The starting design is a nanobody (VHH) that sits across several strands and adjoining loops of a poxvirus (Chordopoxvirinae) interleukin-18-binding protein, using all three CDRs and part of its framework. Every structure and outcome here is a computed prediction, and no binding has been measured.

Target sequence: MRILFLIAFMYGCVHPYVNADEIKCPNLNIVTSSGEFRCTGCVKFMPNFSYMYWLAKDMRSDEDAKFIEHLGEGIKEDETVSTIDGRIVTLQKVLHVTDTNKFDNYRFTCVLTTIDGVSKKNIWLK

Starting nanobody: EVQLVESGGGVVQPGGSLRLSCAASGFTFSTSIMYWYRQAAGIERELIASIAPDGKTKYVDSVKGRFTISRDNSENTMYLQMNSLRAEDTGLYYCAARSGKNDVFYFYWGQGTLVTVSS

A model of the two together, with the target as the first chain:
């Protein structure tokens, strides 16, 4: 019989992010240009363990959002580009929507997953 | 109900090898980021490796080159191959997952499997 001494880690609330650090990461930002959505995010704690990706949801469907690679033709996600500056990593990930008729009722979400949690930002074609 | 069940822990001599498994159920494994953590006695749990849905892996320096994380999406199972084990690798090894459902992202923990490296 093993007693669960997972008290501190059951919720994974990571304290090191709070207040101790003067460096602040701004919220996710999306810049739009002609069928292209460029998401930019930043990570300061354990940046090697962060992942950035796009999701897309058909707003006329009850299905959950899908990864871009599961949507077939007319949409493409680039590889994540990272820039390391000391303890801060800036991440960029571009979504290309080339078939705007096919995806006209979709919501797109940029997601940044870090050890501290998940940040996300939604955007639409219109 | 989400379950993460680790197995493969045990006692091994320094320089030896072990392979840990994490069997997952109750969430969509193939789109989840999977993690291994470990906890030595008297120390906070530390992240040691992660693997994304597309198979990209990341490691802390202390295990790089010795440990290999992998996943089999068809079996809903993640693995940790541990080679060249050292005494400081002794601890409780936890599987963890970050998974999304209905625009909400959850973090799930396993119960851990004990690895003891001793001569």
């Amino acid at each position: 019989m093993r007693i669960l001494f997972l008290i501190a880690f059951m919720y994974g609330c990571v304290h090191p992010y709070v207040n101790a650090d003067e460096i602040k990461c701004p919220n996710l930002n999306i810049v739009t240009s002609s069928g292209e959505f460029r998401c930019t995010g930043c990570v300061k704690f354990m940046p090697n363990f962060s992942y950035m990706y796009w999701l897309a949801k058909d707003m006329r469907s009850d299905e959950d959002a899908k990864f871009i690679e599961h949507l077939g033709e007319g949409i493409k996600e680039d590889e994540t580009v990272s820039t390391i500056d000391g303890r801060i990593v800036t991440l960029q990930k571009v979504l290309h929507v080339t078939d705007t008729n096919k995806f006209d009722n979709y919501r797109f979400t940029c997601v940044l997953t870090t050890i501290d949690g998940v940040s996300k930002k939604n955007i639409w074609l219109k | 109900e989400v379950q993460l069940v680790e197995s493969g822990g045990g006692v091994v001599q320094p320089g030896g090898s072990l392979r840990l498994s994490c069997a997952a159920s109750g969430f969509t494994f193939s789109t989840s980021i999977m993690y291994w953590y470990r906890q030595a006695a008297g120390i906070e749990r530390e992240l040691i490796a992660s693997i994304a849905p597309d198979g990209k892996t990341k490691y802390v320096d202390s295990v790089k080159g010795r440990f290999t994380i992998s996943r089999d999406n068809s079996e809903n199972t993640m693995y940790l191959q541990m080679n060249s084990l050292r005494a400081e690798d002794t601890g409780l090894y936890y599987c963890a997952a970050r998974s999304g459902k209905n625009d909400v992202f959850y973090f799930y923990w396993g119960q851990g499997t004990l690895v003891t490296v001793s001569s």

Numbering is sequential along each chain and follows no antibody scheme. On one side of the interface, binder Ile33, Leu47, Ser50, Ala52, Lys58 and Val60 gather around target Phe49 and Tyr51, while binder Thr31 and Pro53 rest against target Phe67. On the other, Arg98 and Phe105 of CDR3 cover the strands around target Val118, and binder Asp103 forms a salt bridge with target Arg107. Each candidate edits the incumbent, meaning the best nanobody so far, and is compared with it.

Candidate 1 carries p.Arg98Asn in CDR3. The arginine lies along target Thr113, Gly117 and Val118 and hydrogen-bonds to the backbone of target Thr114. The edit is predicted to destabilize the complex severely. The binder no longer has a reliable placement, probably because asparagine is too short to cover the same stretch of strand.

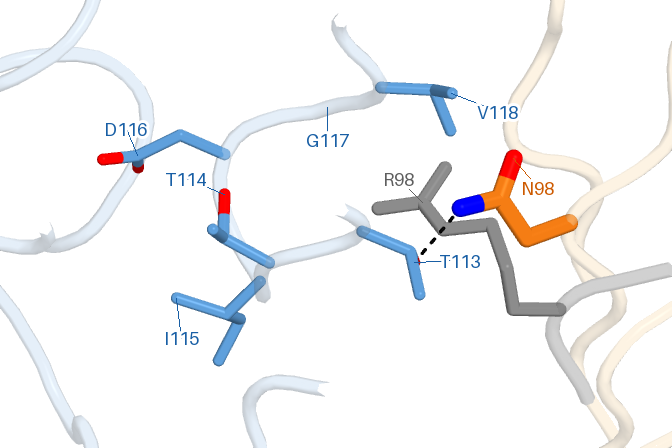
The p.Arg98Asn edit beside target Thr113 to Val118, with the old side chain gray, the new one orange and target residues blue. The close-ups each come from a single predicted structure, whose polar contacts are dashed; the discussion ignores those that don't recur across predictions.

Candidate 2 combines p.Thr31Arg in CDR1 with p.Ile51Asn and p.Lys58Gly in CDR2. The threonine touches target Phe67, and the isoleucine only grazes target Tyr51. The lysine lies against target Asn48, Phe49 and Tyr51 and hydrogen-bonds to the target backbone at Asn48 and Ser50. Together the edits are predicted to boost binding greatly, and all three pass into the new incumbent.

Binder Arg31 keeps the Phe67 contact and adds a hydrogen bond to the backbone of target Ala65. Binder Asn51 has no consistent partner, and Gly58 hardly reaches the target. Elsewhere, the backbone of binder Tyr59 gains a hydrogen bond to target Asn48, while binder Arg98 loses its contact with target Thr113. The longer reach of Arg31 may help, and removing the lysine may let the neighbouring backbone settle against the target loop, but no single edit can take the credit.

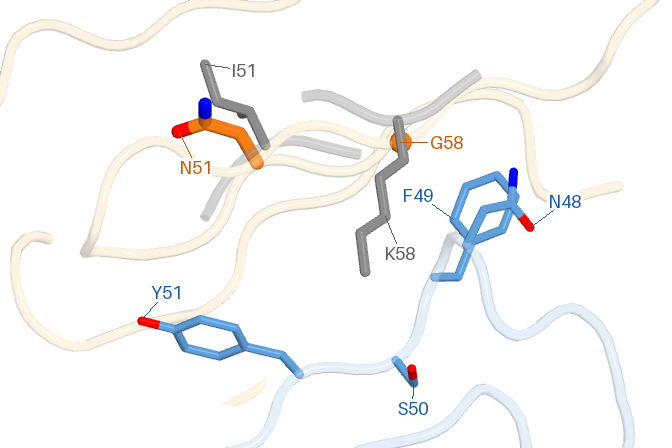
The p.Lys58Gly and p.Ile51Asn edits beside target Asn48, Phe49, Ser50 and Tyr51.

Candidate 3 makes p.Phe105Ile in CDR3, where the ring covers target Val111 and Val118. This is predicted to diminish binding sharply. Ile105 retains only Val118, although binder Arg98 regains target Thr113. Hydrophobicity alone seems insufficient here, since a broad ring spans both valines and the smaller, branched side chain does not.

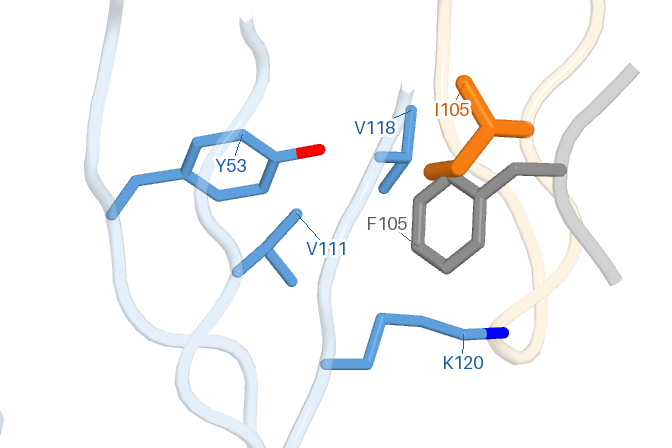
The p.Phe105Ile edit with target Tyr53, Val111, Val118 and Lys120.

Candidate 4 brings p.Ile33Leu in CDR1 together with p.Ser50Trp and p.Pro53Phe in CDR2. The isoleucine contacts target Tyr51 and Thr113, the serine target Phe49, and the proline target Tyr51 and Phe67. Predicted binding is essentially unchanged, so the incumbent stays. Leu33 keeps the same partners, Trp50 adds target Ser50 and Tyr51, Phe53 adds target Tyr53, and binder Arg98 again reaches target Thr113. The extra contact brings no net benefit, and gains and costs among the edits may cancel.

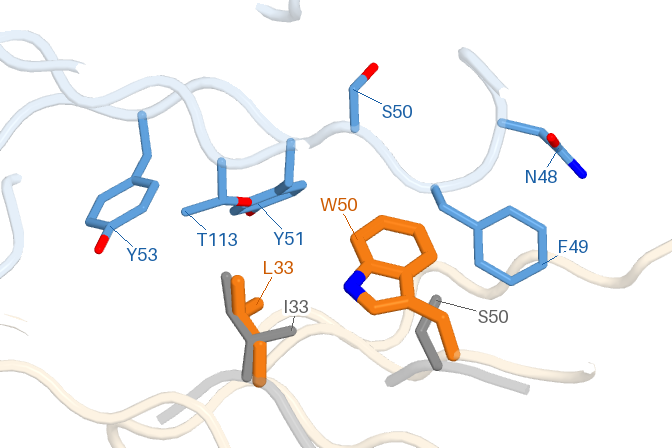
The p.Ser50Trp and p.Ile33Leu edits near target Phe49, Ser50, Tyr51 and Thr113.

Candidate 5 joins p.Arg31Trp in CDR1 to p.Lys101Arg and p.Phe105Ala in CDR3. Arg31 engages target Ala65 and Phe67, Lys101 brushes target Asp64, and Phe105 covers the two target valines. The set is predicted to destabilize the complex markedly, leaving no dependable arrangement from which to read contacts. Loss of the Phe105 ring is a plausible cause given candidate 3, though the other edits may contribute.

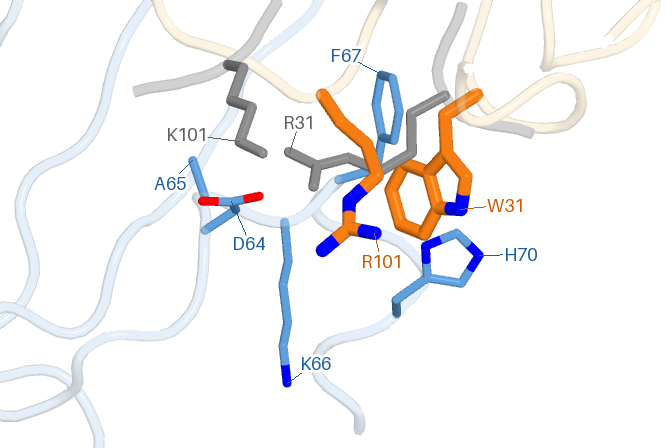
The p.Arg31Trp and p.Lys101Arg edits beside target Asp64 to Phe67 and His70.

Candidate 6 has p.Ser50Tyr alone, at the CDR2 serine that touches target Phe49. It is predicted to diminish binding greatly, and the binder's position becomes uncertain. Crowding is possible, but size cannot be the whole explanation, because the larger tryptophan is tolerated alongside the other edits of candidate 4.

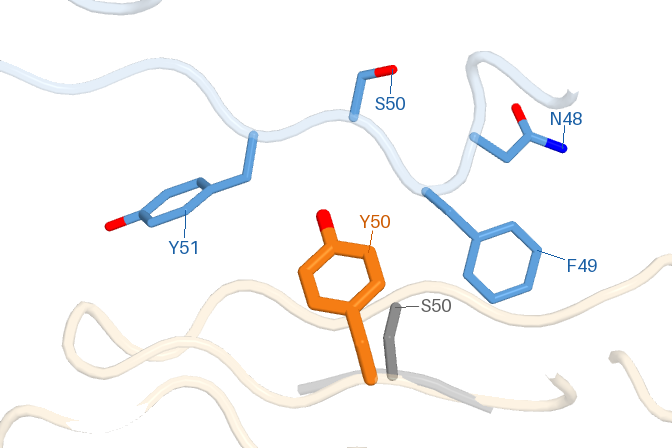
The p.Ser50Tyr edit facing target Asn48 to Tyr51.

Candidate 7 groups p.Arg31Val in CDR1 with p.Ser50Ile and p.Ala52Phe in CDR2. The arginine meets target Ala65 and Phe67, the serine target Phe49, and the alanine target Tyr51. These edits are predicted to destabilize the complex strongly, and no trustworthy pose emerges. Valine cannot make the arginine's side-chain hydrogen bond, and phenylalanine may crowd target Tyr51, but the effects cannot be separated.

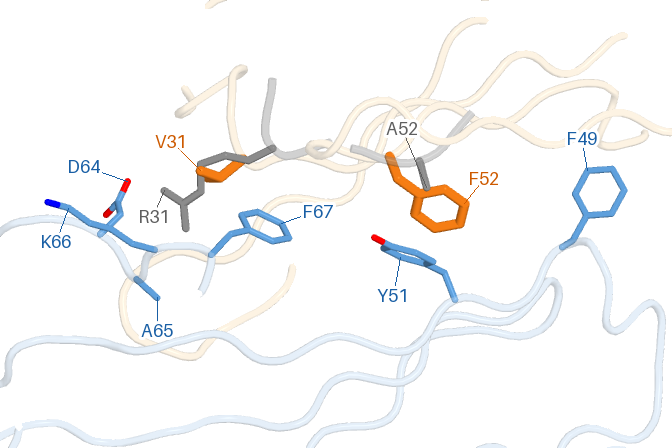
The p.Arg31Val and p.Ala52Phe edits with target Phe49, Tyr51 and Asp64 to Phe67.

Candidate 8 reverses a CDR2 charge with p.Lys56Glu. In the incumbent, this lysine hydrogen-bonds to the backbone of target Ser50. The reversal is predicted to diminish binding. Glu56 rests against target Tyr51 without that bond, presumably because a carboxylate cannot donate a hydrogen bond to a backbone carbonyl as lysine can.

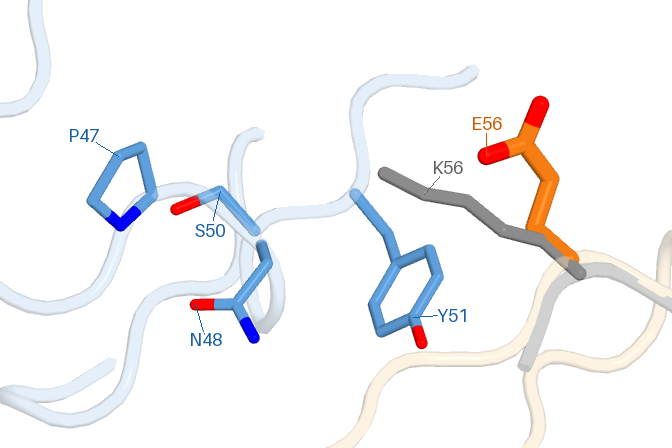
The p.Lys56Glu edit near target Pro47, Asn48, Ser50 and Tyr51.

Candidate 9 makes p.Arg98Lys, at the CDR3 arginine that now lies on target Gly117 and Val118. The exchange is predicted to destabilize the complex severely, and the binder cannot be placed with confidence. With both asparagine and lysine disfavored, the position seems to need more than polarity or positive charge, perhaps arginine's reach and flat guanidinium group.

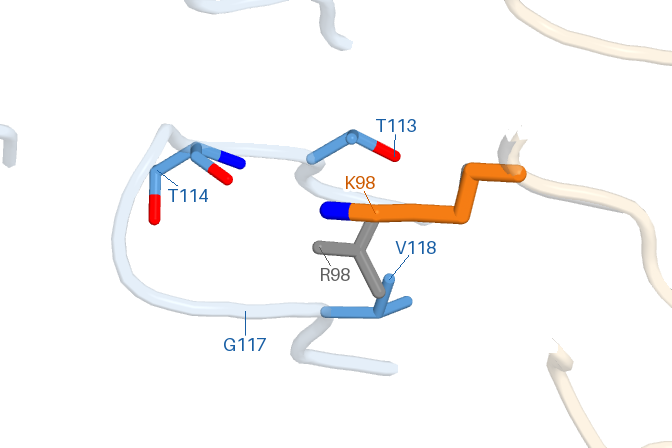
The p.Arg98Lys edit with target Thr113, Thr114, Gly117 and Val118.

Candidate 10 combines p.Pro53Leu in CDR2 with p.Lys101Glu and p.Asn102Asp in CDR3. The proline contacts target Tyr51 and Phe67, the lysine skims target Asp64, and the asparagine's backbone hydrogen-bonds to that same aspartate. The combination is predicted to diminish binding steeply. Leu53 keeps target Phe67 but trades Tyr51 for Tyr53, Glu101 remains marginal, and Asp102 exchanges the backbone bond for a salt bridge with target Arg107. Two new acids near target Asp64 may be unfavorable despite that bridge, or the proline may matter for loop shape.

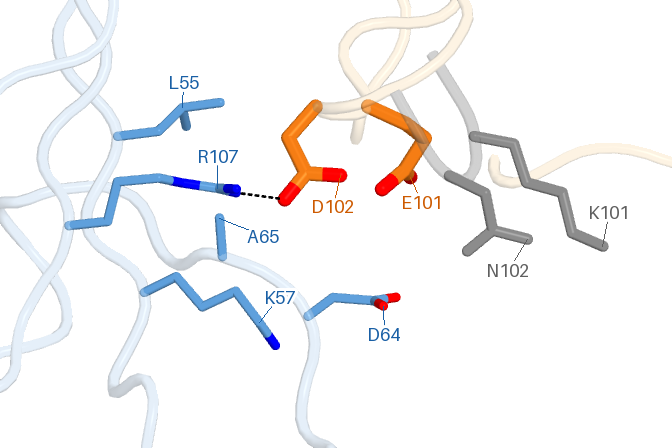
The p.Asn102Asp and p.Lys101Glu edits near target Lys57, Asp64 and Arg107, with the old binder laid onto the new pose.

Candidate 11 carries p.Ala52Met in CDR2, where the alanine's methyl group meets target Tyr51. The edit is predicted to destabilize the complex greatly, with no well-defined binding mode remaining. Methionine often suits aromatic neighbours, so the likelier problem is a lack of room.

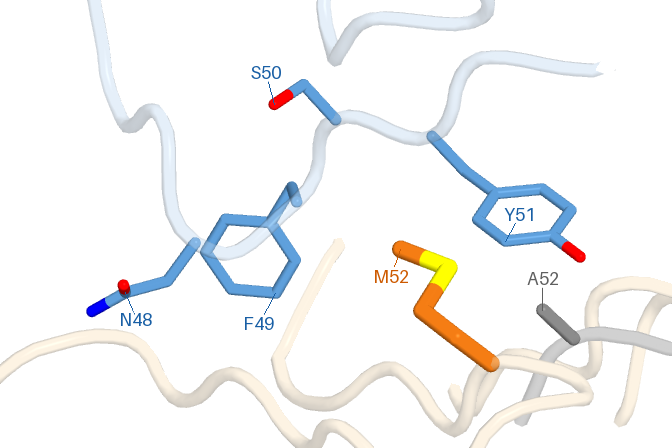
The p.Ala52Met edit beside target Asn48 to Tyr51.

Candidate 12 places p.Ala52Glu at the same contact with target Tyr51. This too is predicted to diminish binding sharply and leaves the pose unresolved. Burying a charge may add a penalty, but methionine, glutamate and the phenylalanine of candidate 7 are all larger than alanine, which suggests a tight space.

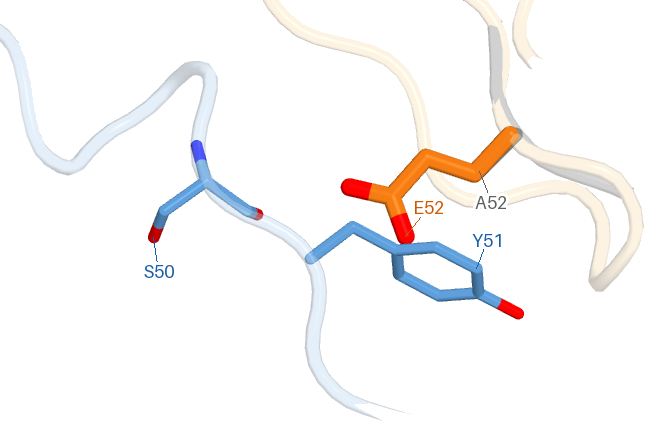
The p.Ala52Glu edit beside target Ser50 and Tyr51, with the variant laid onto the earlier design's pose.

Candidate 13 makes p.Asp54Asn in CDR2, where the aspartate leans on target Tyr51. It is predicted to stabilize the complex and becomes the incumbent. Asn54 touches the same tyrosine, so the contacts do not explain the gain. A neutral amide may simply cost less than a carboxylate to shield from water beside the ring.

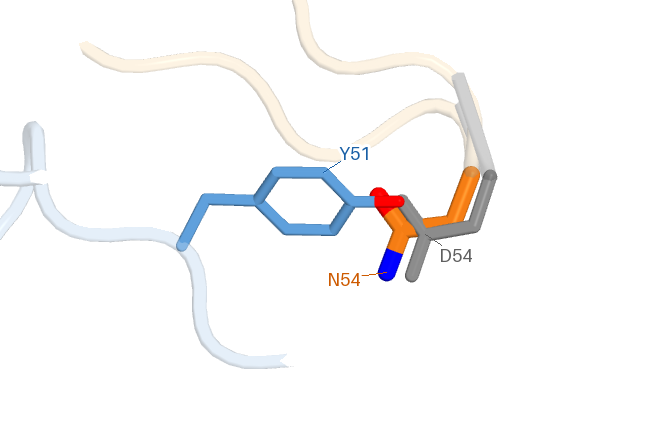
The p.Asp54Asn edit next to target Tyr51.

Candidate 14 introduces p.Gly100Phe in CDR3, at a glycine in faint contact with target Asp64. The edit is predicted to boost binding and is carried forward. Phe100 settles against target Leu55, while binder Arg31 exchanges its bond to the target Ala65 backbone for a salt bridge with target Asp64. Covering the leucine with a hydrophobic ring probably helps, and the new charge pairing may add to the effect.

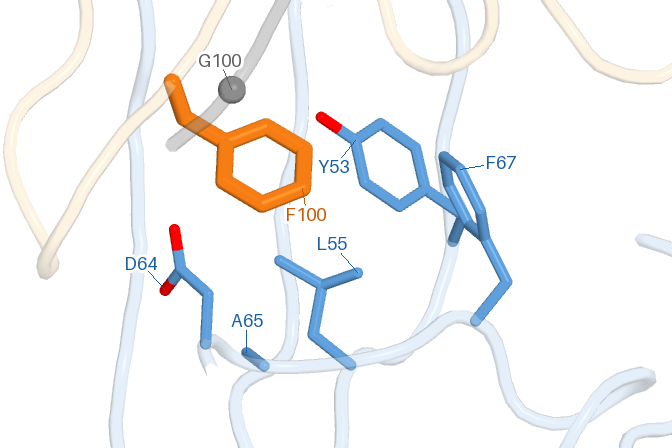
The p.Gly100Phe edit among target Tyr53, Leu55, Asp64, Ala65 and Phe67.

Candidate 15 has p.Tyr59Trp in CDR2, where the tyrosine's backbone hydrogen-bonds to target Asn48. The predicted stability of the complex is about the same, and the incumbent is retained. Trp59 makes the same bond, as might be expected of an interaction that does not use the side chain.

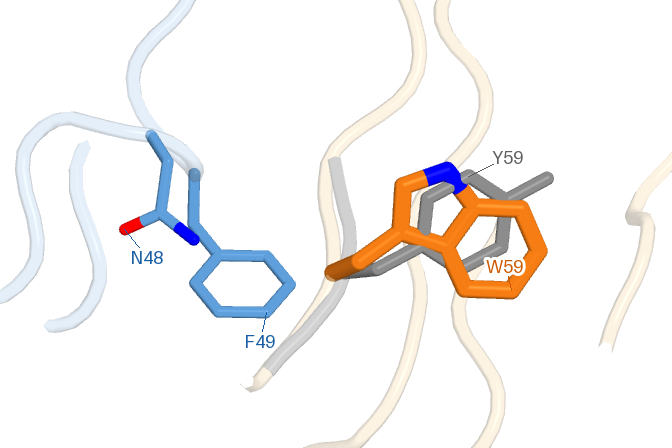
The p.Tyr59Trp edit near target Asn48 and Phe49, with the old binder laid onto the new pose.

The best design overall is candidate 14, which carries p.Thr31Arg, p.Ile51Asn, p.Asp54Asn, p.Lys58Gly and p.Gly100Phe. It is predicted to bind far better than the starting nanobody, and its interface is modelled with confidence.

Final nanobody: EVQLVESGGGVVQPGGSLRLSCAASGFTFSRSIMYWYRQAAGIERELIASNAPNGKTGYVDSVKGRFTISRDNSENTMYLQMNSLRAEDTGLYYCAARSFKNDVFYFYWGQGTLVTVSS

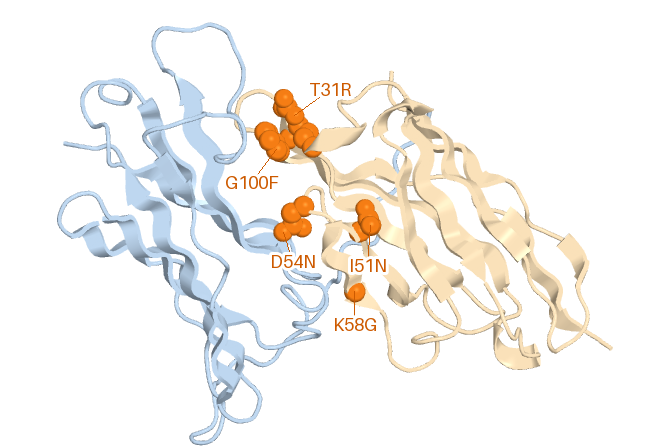
The whole final complex, with the target pale blue, the binder pale orange and the side chains that differ from the start as orange spheres.

Along the target's strands, the predictions favor a CDR3 with Arg98 over target Thr113, Gly117 and Val118, Phe105 across target Val111 and Val118, and Phe100 on target Leu55. Binder Asp103 pairs with target Arg107 in both the starting and final designs, although no edit tests it. At the target's Asp64 to Phe67 loop, binder Arg31 offers both packing and a polar partner, but its benefit is seen only together with Asn51 and Gly58.

Around target Phe49 and Tyr51, the predictions favor a close-fitting CDR2, with a small Ala52, a neutral Asn54, lysine over glutamate at position 56, and the backbone at position 59 within reach of target Asn48. No candidate that replaces binder Ser50 or Pro53 improves on keeping them. The changes to avoid in the binder are bulk at position 52, tyrosine alone at 50, asparagine or lysine for Arg98, a smaller side chain at 105 and, less certainly, added acids near target Asp64.